# Nanobody mutations against Zooshikella TusC

A phenylalanine on a helix is the landmark of this site on TusC, a sulfurtransferase complex subunit from Zooshikella. The binder is a nanobody, and residues are numbered sequentially along each chain rather than by an antibody scheme. All structures and binding outcomes here come from computation, not measurement.

Target sequence: MAEDAENKTGKAAKKMAVVITRPPYQSLAGKEALDLALVAATFEQSVSLFFMGDGIWQLVKGQQPEAINQKNNSASFGALELYGIEQVYTDASAMKSNNLTVQDFVLATKVTALNELGSLIASHDIIINF

Starting nanobody: QVQLVESGGGSVQAGGSLRLSCAASGRTFSSYHMAWFRQAPGKERENVAVITRSLGIAYYAESVKGRFTISRDNAKNTVYLQMNSLKPEDTAVYYCAALGFDLDSEKPTEKYIYWGQGTQVTVSS

Predicted starting complex, target first:
Amino acid sequence: MAEDAENKTGKAAKKMAVVITRPPYQSLAGKEALDLALVAATFEQSVSLFFMGDGIWQLVKGQQPEAINQKNNSASFGALELYGIEQVYTDASAMKSNNLTVQDFVLATKVTALNELGSLIASHDIIINF
Amino acid sequence: QVQLVESGGGSVQAGGSLRLSCAASGRTFSSYHMAWFRQAPGKERENVAVITRSLGIAYYAESVKGRFTISRDNAKNTVYLQMNSLKPEDTAVYYCAALGFDLDSEKPTEKYIYWGQGTQVTVSS
Repeated sequence: MAEDAENKTGKAAKKMAVVITRPPYQSLAGKEALDLALVAATFEQSVSLFFMGDGIWQLVKGQQPEAINQKNNSASFGALELYGIEQVYTDASAMKSNNLTVQDFVLATKVTALNELGSLIASHDIIINF
Repeated sequence: QVQLVESGGGSVQAGGSLRLSCAASGRTFSSYHMAWFRQAPGKERENVAVITRSLGIAYYAESVKGRFTISRDNAKNTVYLQMNSLKPEDTAVYYCAALGFDLDSEKPTEKYIYWGQGTQVTVSS
């Protein structure tokens, strides 16, 4: 049946970058990205989240349609901290272009220059785009 | 609980192809992300591919990217791994896995990974 014997060697966890580029009103990409990130952490992946381009709108308070914004939060961004996902980056260029600051977001993030984001993402073993 | 049965393993010459299938029974298949892992003798089990439950977004280990394709058919409760351009280093027992995390509940959530029994893939040079 279920077997819980994976990853017994104690080797460093693989680094996973979950990159979110789509806004909340276009798809379920943001919700599924968060769900996958939490699941991936359970098999000892070191997960970092990257909100880039239009993906930064996922974090903006009240950005989703009002009914959906209230109902899509069964797995809140607060759950990220509970499961050890502390590396959350946002695209400084996209924020500036849209006149957004971290105060507009539902959680604090590491606001990061675009050139640094590229290097940082590339350093991960697994990169998945939503 | 979900139960997983892999099939489609076997022996093939280098450069060949195989398609693995994983049939799921039990709880709703569409509630899980699905994955393939593999373990060669004397090596640690490694994730090969994952496909997400709703959007069908896939990711792959670097060693198989471009050669392997994961897909799922929710109507048949089945996940597939198409393996092309096989190399001797792909020789391993391949395991299907269902990855669950209950984000909808006020109850305490636990991680759970359900494993199949595995199917042998042998690639000869």

Each trial is compared with the working design, the best one so far.

1. What do p.Ile57Val in CDR2 and p.Ala97Leu in CDR3 do for the starting nanobody, which has no reliable pose from which to read contacts? Together they make a far better predicted binder, which becomes the working design. Val57 rests on the target's Phe130, and Leu97 on its Phe43. Matching aliphatic side chains to these aromatic rings plausibly anchors both loops, though neither mutation can be credited alone.

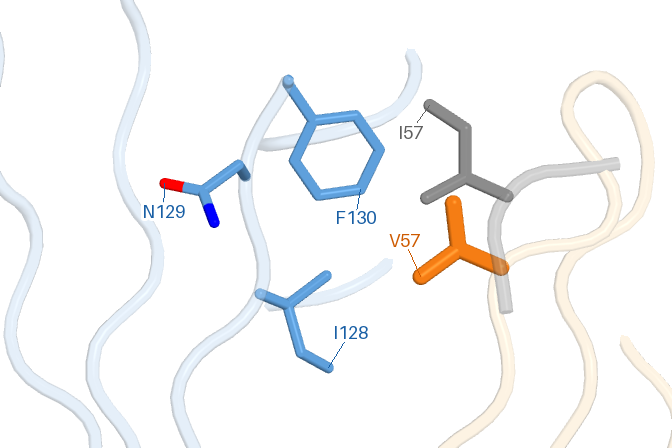
The p.Ile57Val mutation near target Ile128, Asn129 and Phe130, with the old side chain gray, the new one orange and target residues blue. Here and below, any dashes link polar atoms that lie close in one sampled model; the text goes by what most predictions agree on, which may be fewer bonds.

2. The binder's Arg53 forms a salt bridge with target Asp35 but lies near the like-charged Lys31, while its Phe101 packs against target Leu38 and Val39. How do p.Arg53Leu and p.Phe101Trp fare? They are predicted to impair binding greatly and are dropped. No dependable pose emerges. Leucine cannot pair with the aspartate, and tryptophan may be too bulky for the helix surface; either could be responsible.

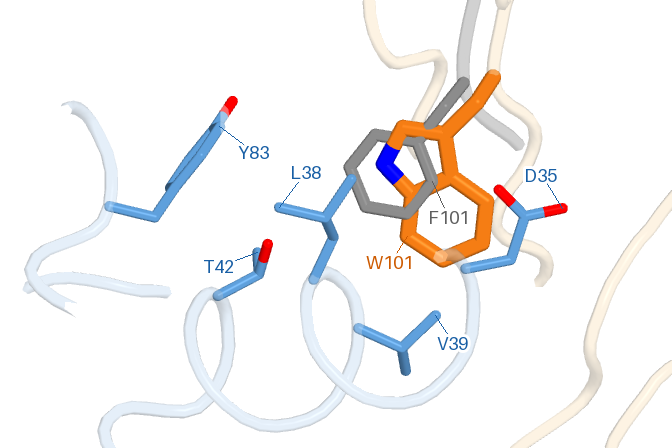
The p.Phe101Trp mutation beside target Leu38, Val39 and Tyr83.

3. In CDR1, His33 lies against the target's Asp35 and Val39. What follows from p.His33Val? The variant is a better predicted binder and is carried forward. Val33 touches only Val39, and the binder's Ser54 gains a backbone hydrogen bond to target Glu32. A compact nonpolar side chain probably suits the target valine better than a polar ring does, and may let CDR2 settle.

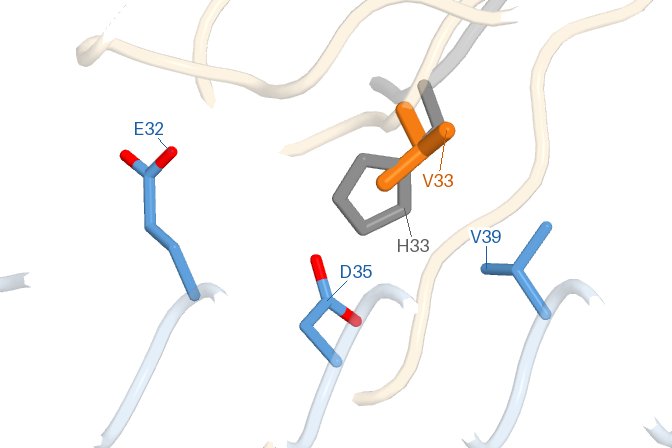
The p.His33Val mutation with target Glu32, Asp35 and Val39.

4. What happens with p.Arg53Gln, p.Leu55Phe and p.Leu99Arg? Arg53 pairs with target Asp35, close to Lys31. Leu55 contacts target Leu28, Ala29 and Glu32, with a backbone hydrogen bond to the last, and Leu99 covers target Val39, Thr42 and Phe43. Predicted binding is far poorer, so the set is discarded. The model finds no convincing placement. Losing a salt bridge, enlarging residue 55 and putting a charge on a hydrophobic patch are all possible causes.

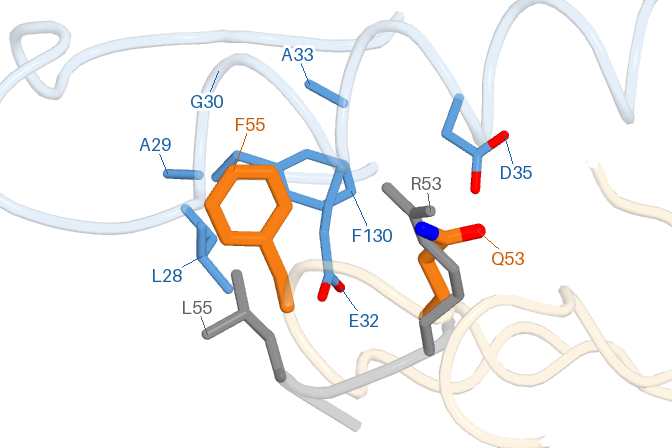
The p.Leu55Phe and p.Arg53Gln mutations near target Leu28, Ala29, Glu32 and Asp35.

5. On the binder, Ala35 grazes target Phe43, Leu97 packs against that ring, and Ile113 only brushes target Thr42. What is the effect of p.Ala35Glu, p.Leu97Val and p.Ile113Lys? This is a much poorer predicted binder, and the working design stands. With the pose uncertain, one can only infer that charges beside this largely nonpolar patch, or a shorter reach from position 97, weaken the grip on Phe43.

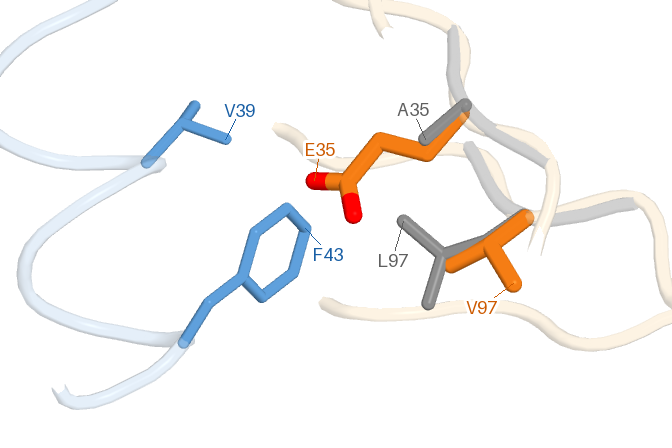
The p.Ala35Glu and p.Leu97Val mutations with target Val39 and Phe43.

6. Val50 makes faint contact with target Phe43, and Arg53 still bridges to target Asp35 next to Lys31. Where do p.Val50Ile and p.Arg53Tyr lead? Predicted binding is about the same, and neither is kept. Tyr53 hydrogen-bonds to target Lys31 and Asp35 and leans on Glu32 and Asp35. Ile50 reaches target Leu36, which the binder's Tyr59 lets go, while binder residues 54, 101 and 103 pick up contacts. The exchanges seem to balance, suggesting that other polar contacts can stand in for the salt bridge.

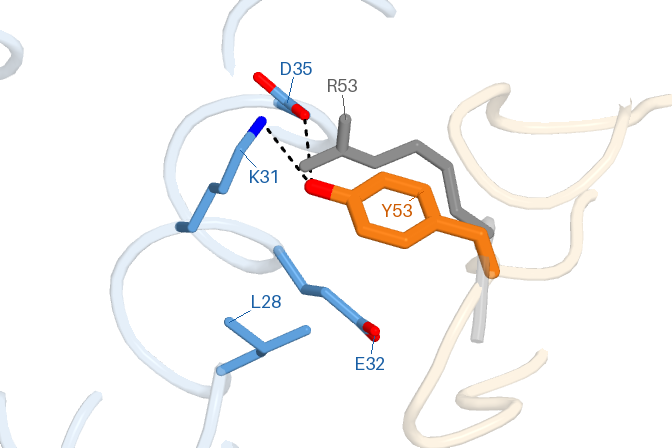
The p.Arg53Tyr mutation among target Leu28, Lys31, Glu32 and Asp35.

7. How does the design respond to p.Val33Ala and p.Asp104Arg, given that Val33 sits on target Val39 and Asp104 forms a salt bridge with target Lys31? The pair is predicted to impair binding severely and is set aside. No trustworthy pose remains. Alanine may leave a gap over Val39, and arginine could turn attraction to Lys31 into repulsion, but the trial cannot separate these effects.

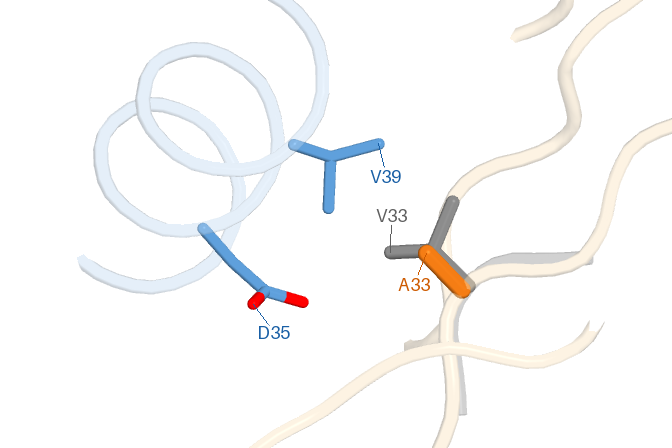
The p.Val33Ala mutation facing target Asp35 and Val39.

8. What comes of p.Arg53Lys, p.Ser54Asn and p.Lys107Pro? Arg53 lies between the target's attractive Asp35 and repulsive Lys31, Ser54 hydrogen-bonds through its backbone to target Glu32, and Lys107 has no stable partner. The three are predicted to improve binding and enter the working design. Lys53 keeps the salt bridge and packs on Asp35 without the close approach to Lys31. Asn54 adds side-chain hydrogen bonding to Glu32 and touches target Leu28. Pro107 skims target Leu82, and the neighbouring Pro108 now meets target Ala79. Better polar matching and a stiffer CDR3 could both contribute.

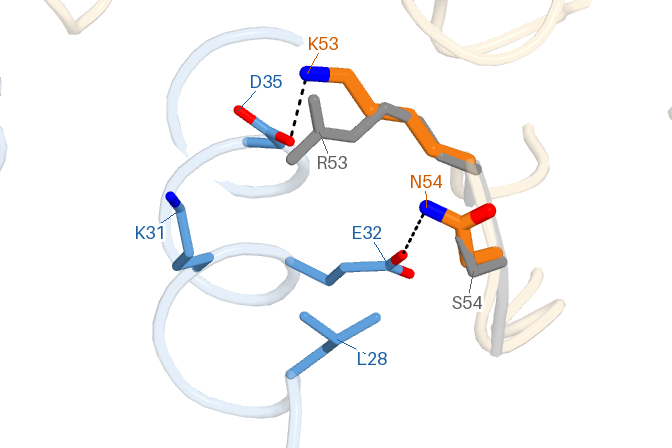
The p.Arg53Lys and p.Ser54Asn mutations with target Leu28, Lys31, Glu32 and Asp35.

9. The binder's Leu55 contacts target Leu28 and Glu32, its Leu103 contacts Leu34 and Leu38, and its Thr109 touches Leu82 and makes a backbone hydrogen bond to Tyr83. What do p.Leu55Phe, p.Leu103Ile and p.Thr109Lys bring? They give a far poorer predicted binder and are not retained. The pose shifts: Phe55 keeps only Leu28, Ile103 has no lasting contact, and Lys109 merely grazes Leu82. Despite new contacts with target Asp35 and Val39, binder Thr52 loses its hydrogen bond to Glu32, and binder Ala35 and Val50 leave Phe43. Side-chain shape appears to matter even among hydrophobic residues.

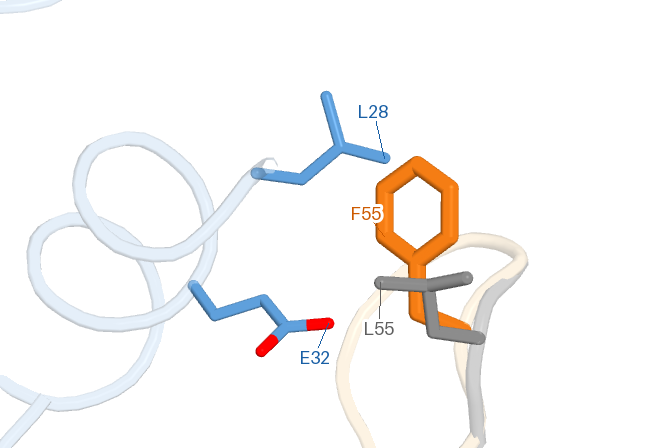
The p.Leu55Phe mutation beside target Leu28 and Glu32.

10. Val33 rests on target Val39, and Tyr59 spans target Met16, Leu36, Ile126 and Ile128. How do p.Val33Ile and p.Tyr59Ile compare? The result is a poorer predicted binder, so valine and tyrosine stay. Ile33 adds contact with target Asp35, Ile59 misses Ile126, and the binder's Ala35, Asn47 and Val50 all come off target Phe43. Extra bulk at 33 or the missing ring at 59 may change how the nanobody sits.

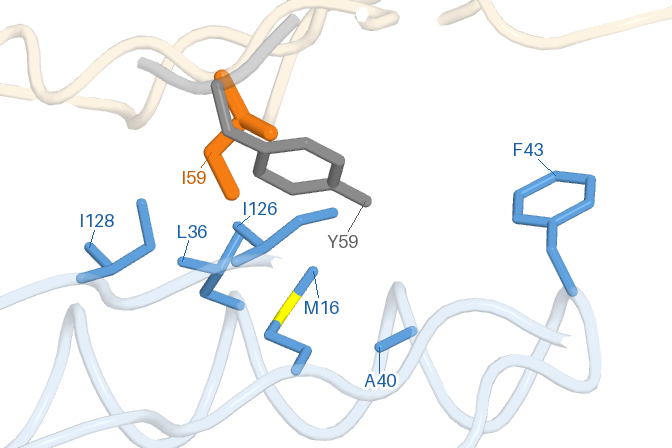
The p.Tyr59Ile mutation near target Met16, Leu36, Ile126 and Ile128.

11. What does p.Thr52Asp do on its own? In CDR2, Thr52 hydrogen-bonds to target Glu32 and nestles against Glu32, Leu36 and Phe130. Predicted binding is greatly impaired, and threonine is retained. The variant cannot be placed with confidence. Aspartate probably repels the glutamate, and it lacks the methyl group that suits the nonpolar neighbours.

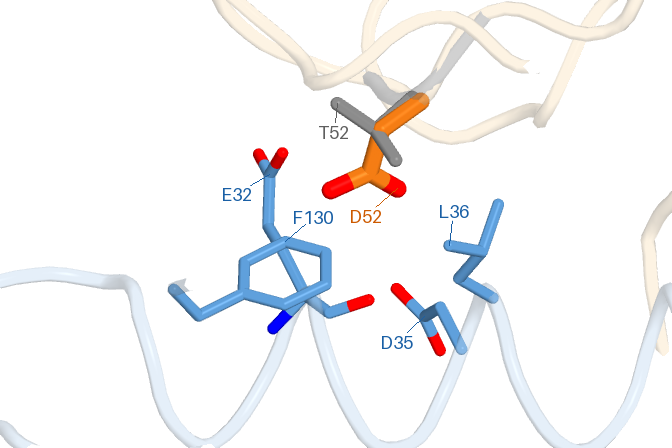
The p.Thr52Asp mutation with target Glu32, Leu36 and Phe130.

12. Asn54 touches target Leu28 and hydrogen-bonds to Glu32, Phe101 lies across target Leu38, Val39 and Tyr83, and Pro108 meets target Ala79. What happens after p.Asn54Arg, p.Phe101Arg and p.Pro108Val? A far poorer predicted binder results, and the working design is unchanged. There is no reliable pose to inspect. A charge in the hydrophobic seat of Phe101 is a likely cost, though disturbed hydrogen bonding or a looser loop could share the blame.

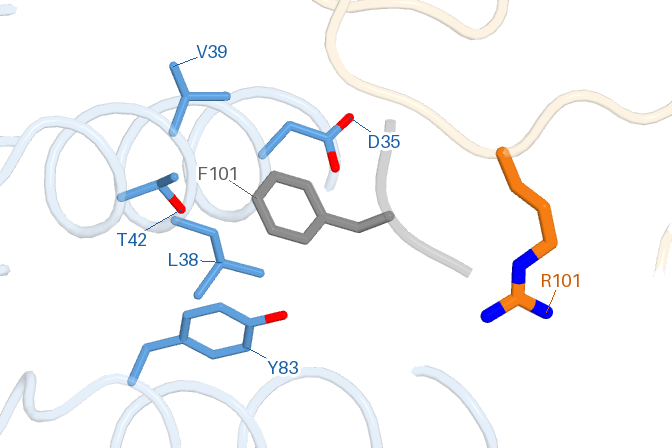
The p.Phe101Arg mutation facing target Leu38, Val39 and Tyr83.

13. How do p.Thr52Lys and p.Asp104Thr fare, when Thr52 engages target Glu32, Leu36 and Phe130 and Asp104 now has no consistent contact? They are predicted to impair binding sharply and are left behind. The model settles on no credible pose. Lysine complements Glu32 in charge but may be too long for this confined spot. Together with trial 11, this suggests that position 52 tolerates neither charge, although p.Asp104Thr could also matter.

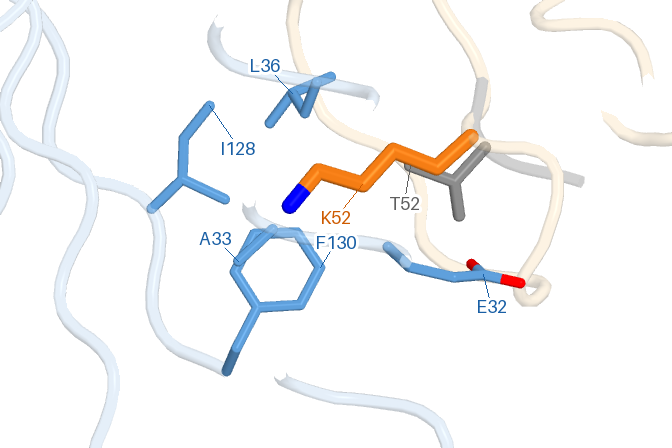
The p.Thr52Lys mutation among target Glu32, Leu36, Ile128 and Phe130.

14. In CDR3, Leu99 contacts target Thr42 and Phe43, while Thr109 touches target Leu82 and bonds through its backbone to Tyr83. What is the effect of p.Leu99Ile and p.Thr109Gly? This variant is a better predicted binder and becomes the working design. Ile99 trades Phe43 for Val39 and keeps Thr42. Gly109 preserves the backbone hydrogen bond, and binder Lys111 gains contact with Tyr83, while Lys53 packs less against target Asp35. Isoleucine may fit the helix better, or glycine may let the loop close around Tyr83.

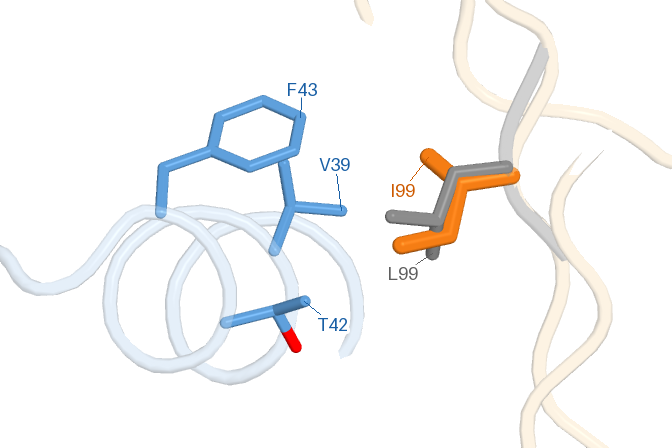
The p.Leu99Ile mutation with target Val39, Thr42 and Phe43.

15. Tyr59 now packs against target Met16 and Leu36. What follows when p.Tyr59Phe removes its hydroxyl? Predicted binding is essentially unchanged, and tyrosine stays. Phe59 makes the same contacts, and elsewhere binder Asp104 gains a salt bridge to target Lys71 without evident benefit. The ring seems to do the work at position 59, which is consistent with the isoleucine result in trial 10.

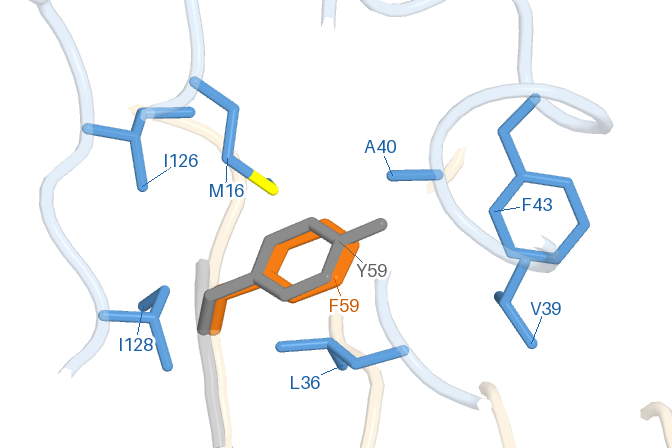
The p.Tyr59Phe mutation near target Met16, Leu36 and Ile128.

16. What about p.Thr52Asn, at the threonine that hydrogen-bonds to target Glu32 and packs against Glu32, Leu36 and Phe130? It is predicted to impair binding and is not adopted. Asn52 keeps the hydrogen bond and the Leu36 contact but loses its packing on Glu32 and Phe130. New contacts from binder Lys53 to Glu32 and from Val57 to Leu36 do not compensate. Threonine's compact combination of hydroxyl and methyl probably explains why it outdoes asparagine, aspartate and lysine.

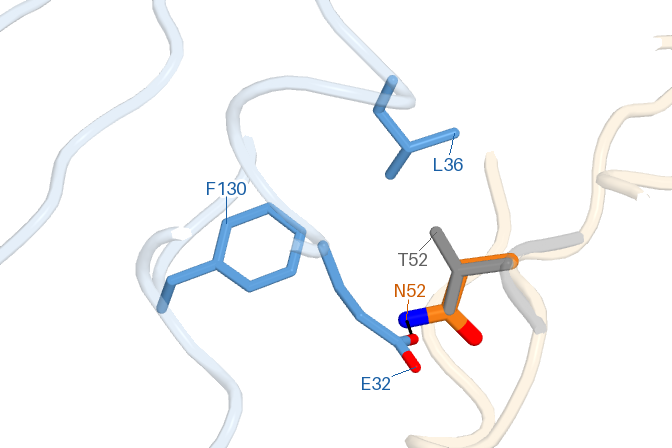
The p.Thr52Asn mutation with target Glu32, Leu36 and Phe130.

17. The binder's Leu97 lies on target Phe43, its Phe101 on Leu38, Val39 and Tyr83, and its Leu103 on Leu34 and Ser76. Where do p.Leu97Arg, p.Phe101His and p.Leu103Phe lead? They make a much poorer predicted binder and are dropped. Arg97 still touches Phe43, and Phe103 adds Leu38. His101 hydrogen-bonds to target Asp35 but gives up Val39 and Tyr83, and binder Ile99 loses target Thr42. The new contacts probably fail to repay the lost nonpolar packing and the charge brought against Phe43.

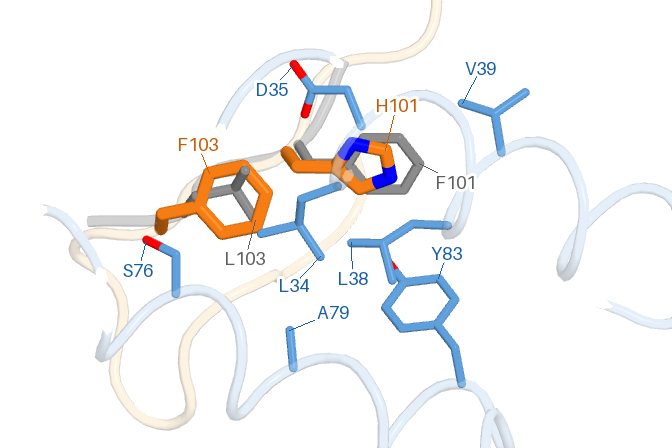
The p.Leu103Phe and p.Phe101His mutations near target Leu34, Asp35, Leu38, Val39 and Tyr83.

The best design overall comes from trial 14. It has a confidently modelled interface and is a far better predicted binder than the start, carrying p.His33Val, p.Arg53Lys, p.Ser54Asn, p.Ile57Val, p.Ala97Leu, p.Leu99Ile, p.Lys107Pro and p.Thr109Gly.

Final nanobody: QVQLVESGGGSVQAGGSLRLSCAASGRTFSSYVMAWFRQAPGKERENVAVITKNLGVAYYAESVKGRFTISRDNAKNTVYLQMNSLKPEDTAVYYCLAIGFDLDSEPPGEKYIYWGQGTQVTVSS

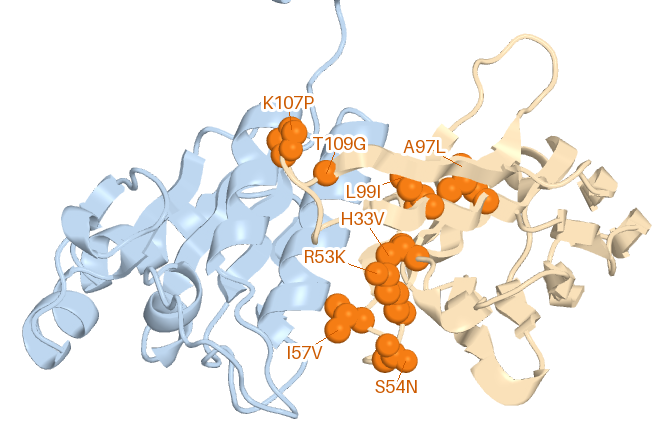
The whole final complex, with the target pale blue, the binder pale orange and side chains that differ from the start as orange spheres.

Against TusC, the predictions favor close, mostly nonpolar cover of the helix bearing Leu38, Val39, Thr42 and Phe43. Binder Val33, Ile99 and Phe101 converge on Val39, while Leu97 joins Ala35, Val50 and the framework's Phe37 and Asn47 around Phe43. Nearby, they favor valine at binder position 57 against target Phe130, an aromatic ring at 59 over Met16 and Leu36, and leucines at 55 and 103 against Leu28 and Leu34, respectively. Glycine at 109 suffices for the backbone bond to target Tyr83.

At the target's acidic residues, the predictions favor threonine at binder position 52 and backbone hydrogen bonds from Asn54 and Leu55 for Glu32, with lysine at 53 for Asp35. They disfavor replacing Thr52, the clearest single-position lesson. On evidence from combined mutations, they also disfavor charges at binder positions 35, 97, 99 and 101, a side chain larger or smaller than valine at 33, and phenylalanine at 55.